The target was a bacterial helix-turn-helix transcriptional regulator: MTKKEKILHSYITNIIEDENPKNIFILSSQDISKLIKRIEKLSVNRLSIGPNIEKLSNENFDLFIILDDIHASESSIGTIKNLLSHKIAIFTNFEDDQETNKVMLKLGFQTELIDKNNKLKCFSYNLKTYNNKRTWNNPKGWANPENFDKFRW

The starting design was this 66-residue minibinder: NQEIEDFLEEITIQFLLYQRRLRKEFKRRNPDAGEEAYAALEAALARNYDEFEVWDAELSRRLRAQ

Folding the sequences together gives this model.
Amino acid sequence: MTKKEKILHSYITNIIEDENPKNIFILSSQDISKLIKRIEKLSVNRLSIGPNIEKLSNENFDLFIILDDIHASESSIGTIKNLLSHKIAIFTNFEDDQETNKVMLKLGFQTELIDKNNKLKCFSYNLKTYNNKRTWNNPKGWANPENFDKFRW
Amino acid sequence: NQEIEDFLEEITIQFLLYQRRLRKEFKRRNPDAGEEAYAALEAALARNYDEFEVWDAELSRRLRAQ
């Protein structure tokens, strides 16, 4: 496996461990046998894999993962958001593309991973983040960008 | 030596996961943050990434020399 693939697989297992999804769909056309074996060691009830969403109707997933071999259209991402899953992780092979960033922000996604050396980026969407934007919160007392240094390696 | 290379790859993975934890903590603490706040976060994380690369290169050099 390449370094990029090892990072991708480790990040996916970390997301799964954090989110504890029971029902996962992975959108990919590539051979992910090694990733499947790694996910099988986790407590996941159902893992579904497919190269497109055309046969997915009336299904609801806890986590929908789009791997970096898939270029999903904006309309396909909208379908997934509205009908198939409330948590989405999209992995891309990007060249620091500002247009991709704008599309993802427009669709309500946020950056989760940037690996400049392997040109791997992950965007995430979580419907519960929308509900958090409606809660009263005092950002001055809770967050300070200067505090990021104390979480350093 | 393959054990050294596996260790160095794991170091990189843990750094990227740490960057993810920082993003998650920022989002948790700042649910109403706008684009300017996230741009500042990403700028800080980019500086940390650059510092990590320098440290990682030196660590790699020392471990491979042994």

All the structures and binding outcomes here were predicted, not measured.

The first step was R20F, in the binder's first helix. R20 had hydrogen-bonded to the target's Y11 and N14, packed against Y11 and I15, and formed salt bridges with D18 and E112. Predicted binding was reduced. The variant could not be placed reliably, but phenylalanine offers neither charge nor hydrogen-bonding groups, which probably mattered here.

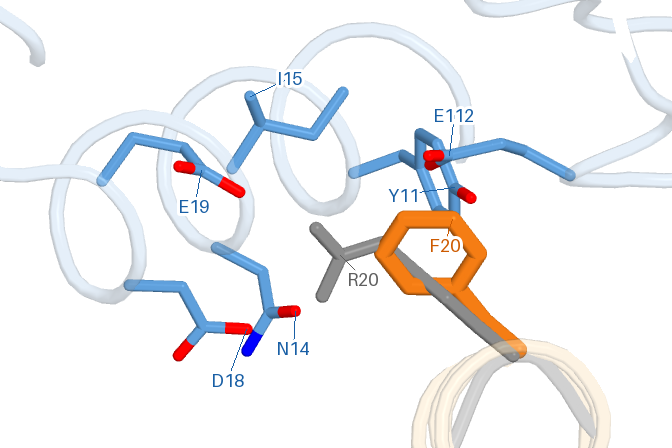
R20F, with the old side chain gray, the new one orange, and target residues including Y11, N14, D18 and E112 blue. Here and below, any dashes link polar atoms that lie close in one sampled model; some don't hold up in repeat predictions, and the text doesn't count them.

Next came N30M, in the binder's loop, where the asparagine had only grazed target A143. Predicted binding was essentially unchanged. Methionine found no lasting partner, and the binder shifted, shedding some packing at no apparent cost.

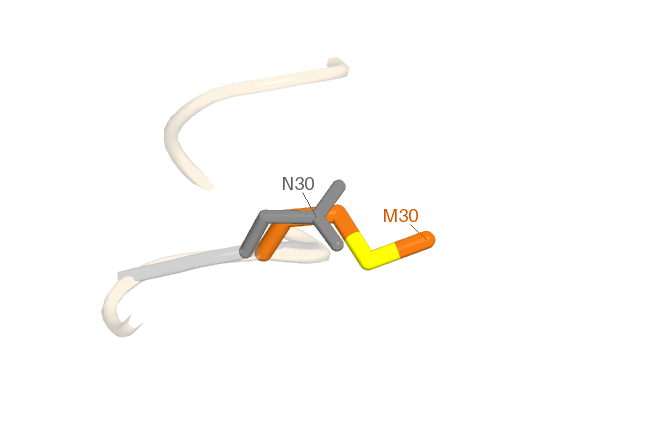
N30M, with no target residue near enough to draw.

R20K replaced the binder arginine that reached target Y11, N14, I15, D18 and E112. It was computed to be about neutral. Lysine lost I15 but still packed against Y11, hydrogen-bonded to N14 and paired with D18 and E112. Set beside phenylalanine, it suggested that a long, positively charged side chain was what counted.

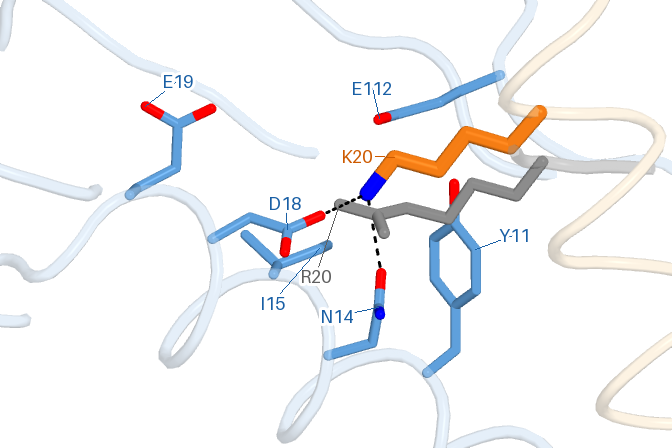
R20K among target Y11, N14, D18 and E112.

D32N removed the charge from a binder loop residue with no stable target contact. Predicted binding stayed about the same. Asparagine made no such contact either, so the charge seemed dispensable.

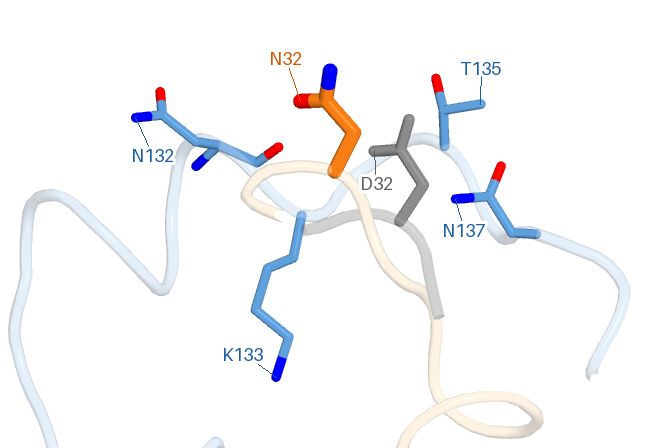
D32N with target N132, K133, T135 and N137.

What about removing that unengaged side chain altogether, with D32G? This left predicted binding roughly unchanged. The binder moved, but glycine also stayed free of the target, consistent with a tolerant position. The starting design remained the running best.

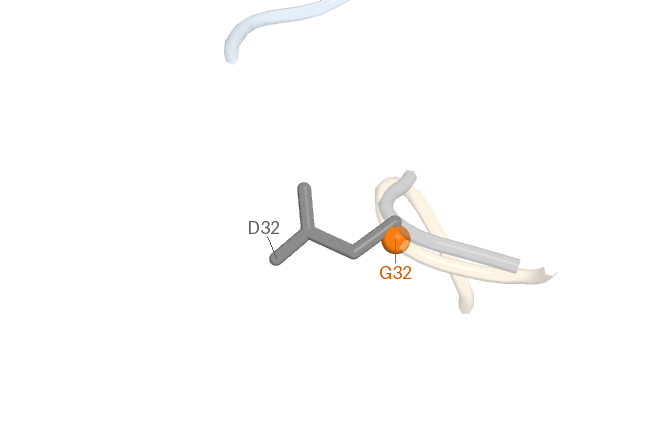
D32G, with no target residue within drawing range.

K27R changed a first-helix lysine that had hydrogen-bonded to target Q110 and rested against Q110 and T129. The mutation was predicted to improve binding and joined the running best. Arginine kept Q110, adding a hydrogen bond to the target's T111 backbone and a salt bridge with E112. Its broad guanidinium group can serve several partners at once, which likely outweighed the loss of binder Y49's hydrogen bond to target D115.

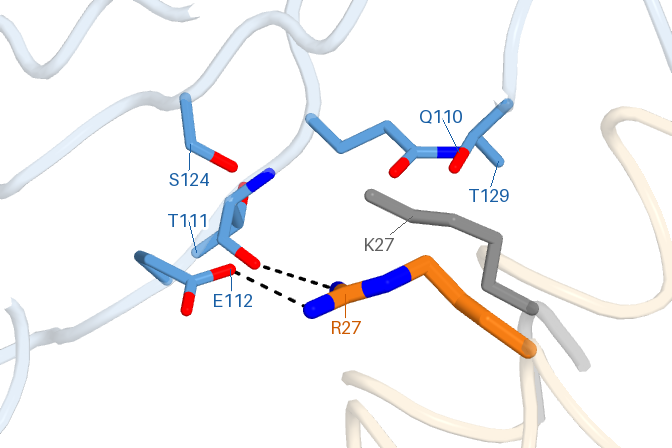
K27R beside target Q110, T111, E112 and T129.

Over in the binder's second helix, E53N replaced a glutamate that hydrogen-bonded to target N117. The computed effect was negligible. Asparagine preserved that bond, which apparently needed no negative charge.

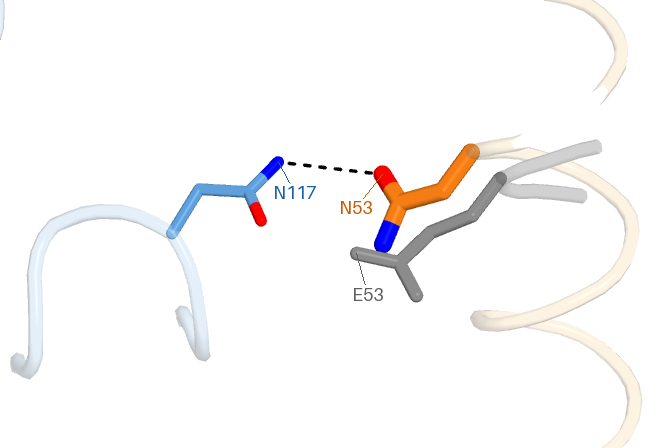
E53N with target N117.

K24R altered a first-helix lysine paired with target D18. This was computed to be favorable, and the running best now carried K24R with K27R. As the binder shifted, arginine bridged to both D18 and E19 on the target and packed against K128. Engaging the neighboring acids together was the likely advantage, even though binder L41 left target F148.

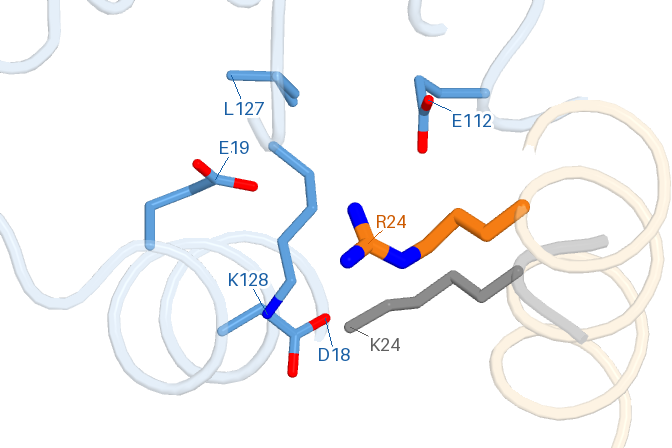
K24R near target D18, E19 and K128.

F26Y added a hydroxyl to a first-helix ring that, in the running best, had no persistent target contact. Predicted binding was sharply reduced. Tyrosine found no partner either, while the binder moved and its R24 lost the salt bridge to target D18. That may have contributed, but the contacts did not explain so large a drop.

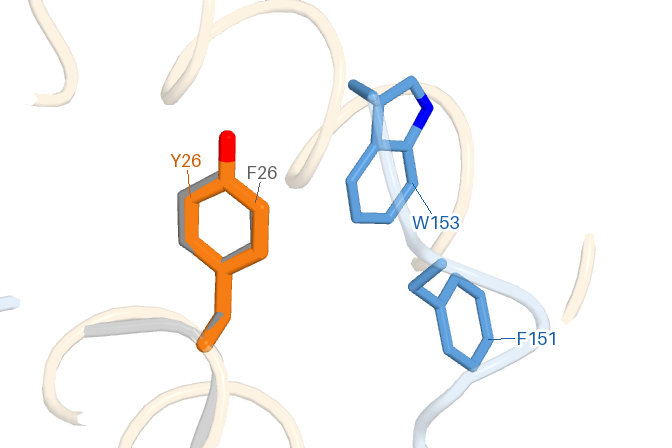
F26Y with target F151 and W153.

Next door, E25M replaced a binder glutamate that also lacked a steady partner. It was predicted to impair binding. The pose changed, yet methionine stayed unengaged, leaving no clear explanation in the contacts.

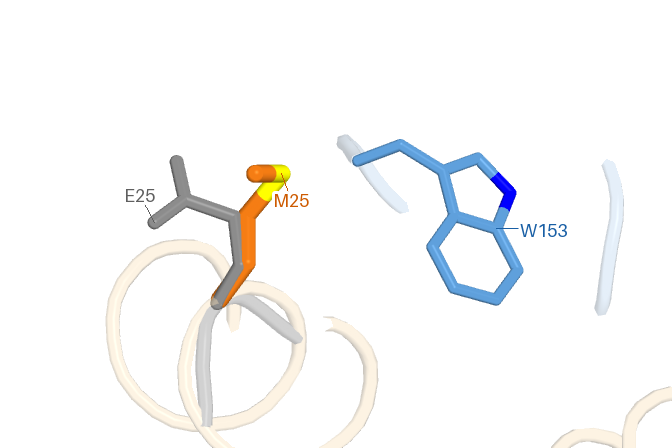
E25M with target W153.

Near the start of the first helix, E9D shortened a glutamate that lay against target K3 and formed a salt bridge with K6. Predicted binding was greatly improved, and E9D entered the running best alongside K24R and K27R. Aspartate kept those contacts and also packed against K6, while the backbone of binder L16 gained a hydrogen bond to target Y11. The shorter acid may have let the helix settle more snugly without giving up its charge pairing.

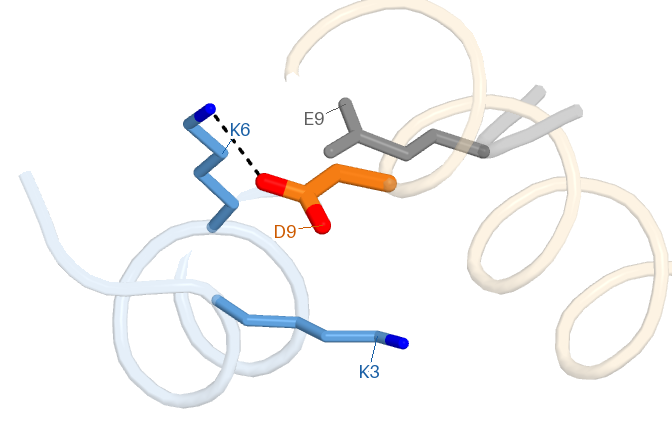
E9D beside target K3 and K6.

E42R reversed the charge of a second-helix residue that leaned on target T111. The mutation was expected to hurt binding. Arginine scarcely brushed T111, and in the altered pose binder L16 lost its hold on target Y11, while binder R27 stopped packing against target Q110. The disturbance seemed to spread to the first helix.

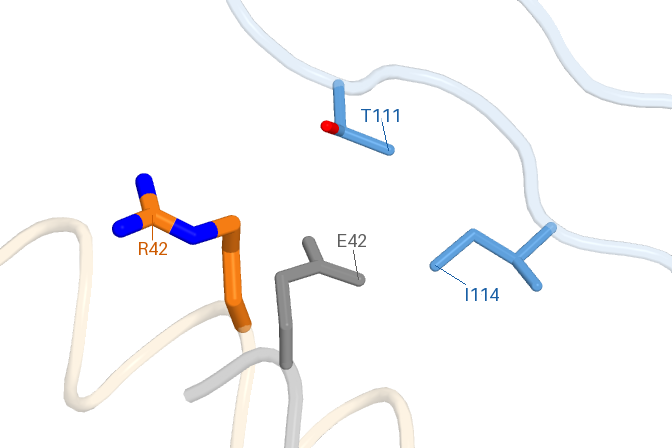
E42R with target T111 and I114.

At the end of the first helix, R29Y replaced an arginine with no regular target contact. Predicted binding was about unchanged, so the running best stood. Yet the new residue packed against target N138 and W142 and made a backbone hydrogen bond to N138, and further contacts appeared elsewhere. Extra contacts, it seemed, did not guarantee a better prediction.

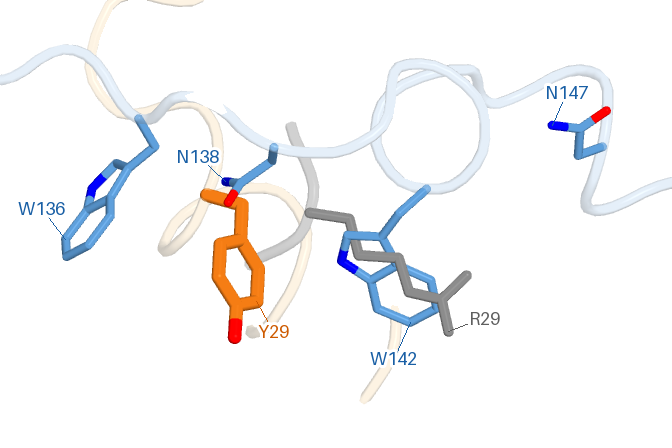
R29Y among target W136, N138, W142 and N147.

L16K put a charge in the middle of the first helix, where leucine had nestled against target I7, Y11, L113 and D115, its backbone bonded to Y11. This step was computed to be unfavorable. Lysine gained a salt bridge with D115 but lost L113, and binder Y49 gave up its hydrogen bond to target D115 and its packing against D115 and K116. The new ion pair probably could not repay the cost of placing a charge in a largely hydrophobic patch and unseating Y49.

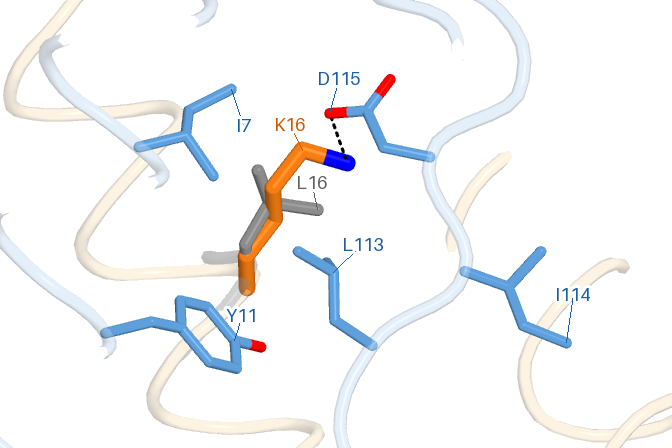
L16K with target I7, Y11, L113 and D115.

R23Y exchanged a first-helix arginine that lay along target T111 and E112 and hydrogen-bonded to the E112 backbone. It was predicted to impair binding severely. Tyrosine still packed there but bonded to the T111 backbone instead. Binder R27 lost its own bond to that backbone, and binder L16 lost target Y11. Despite new contacts elsewhere, the rigid ring may have displaced R27 and nudged the helix out of position.

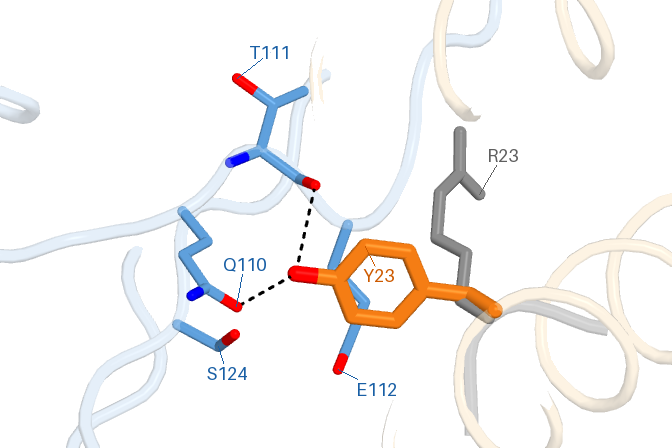
R23Y beside target Q110, T111 and E112.

E53T shortened the second-helix glutamate, which by now paired with target K116 as well as hydrogen-bonding to N117. Predicted binding hardly moved. Threonine dropped the salt bridge but, like asparagine earlier, kept the hydrogen bond, suggesting that a polar group was enough.

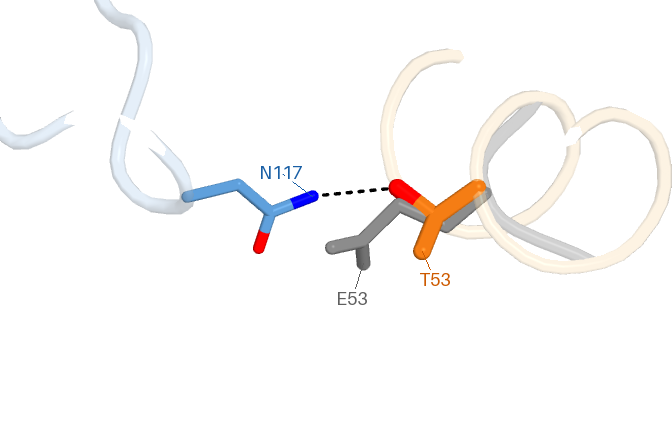
E53T with target N117.

Y18F took the hydroxyl off a first-helix tyrosine that only skimmed target F151. The mutation was computed to be roughly neutral. Phenylalanine held no lasting contact, and presumably there had been little to lose.

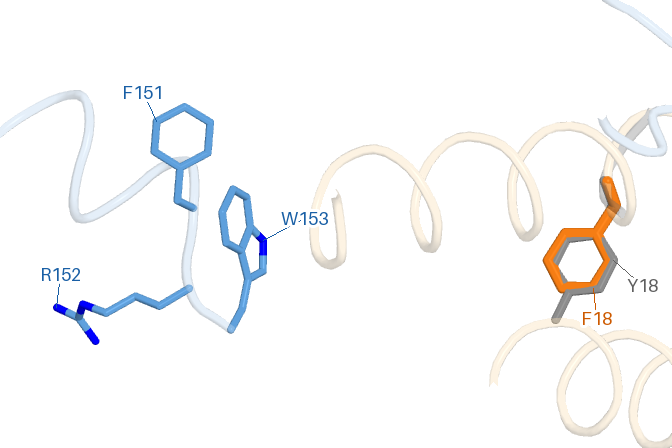
Y18F with target F151, R152 and W153.

The best design overall carried E9D, K24R and K27R, with a confidently modelled interface and predicted binding greatly improved over the start: NQEIEDFLDEITIQFLLYQRRLRREFRRRNPDAGEEAYAALEAALARNYDEFEVWDAELSRRLRAQ

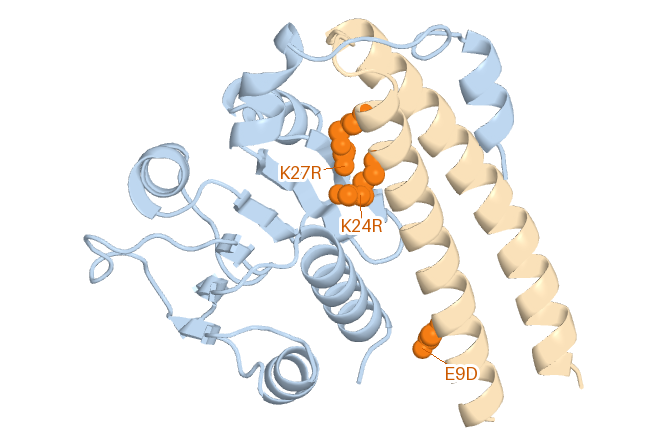
The final complex, with the target pale blue, the binder pale orange, and the side chains changed by E9D, K24R and K27R as orange spheres.

So what did this target want from a binder? The predictions favored a first helix presenting long, positive side chains to the target's D18, E19 and Q110-to-E112 strand. On the binder, that meant arginine or lysine at 20, arginine at 23, and arginine over lysine at 24 and 27. They also favored a short acid at binder position 9, facing target K3 and K6, and leucine at 16, against target I7, Y11 and L113. In the second helix, binder E42 rested on target T111 and binder Y49 on target D115 through N117, while position 53 accepted each polar residue tried.

The predictions argued against aromatic rings in place of binder R20 or R23, and against a positive charge at 16 or 42. They also disfavored methionine at 25 and tyrosine at 26, a reminder that a position without a steady target contact was not always free to change.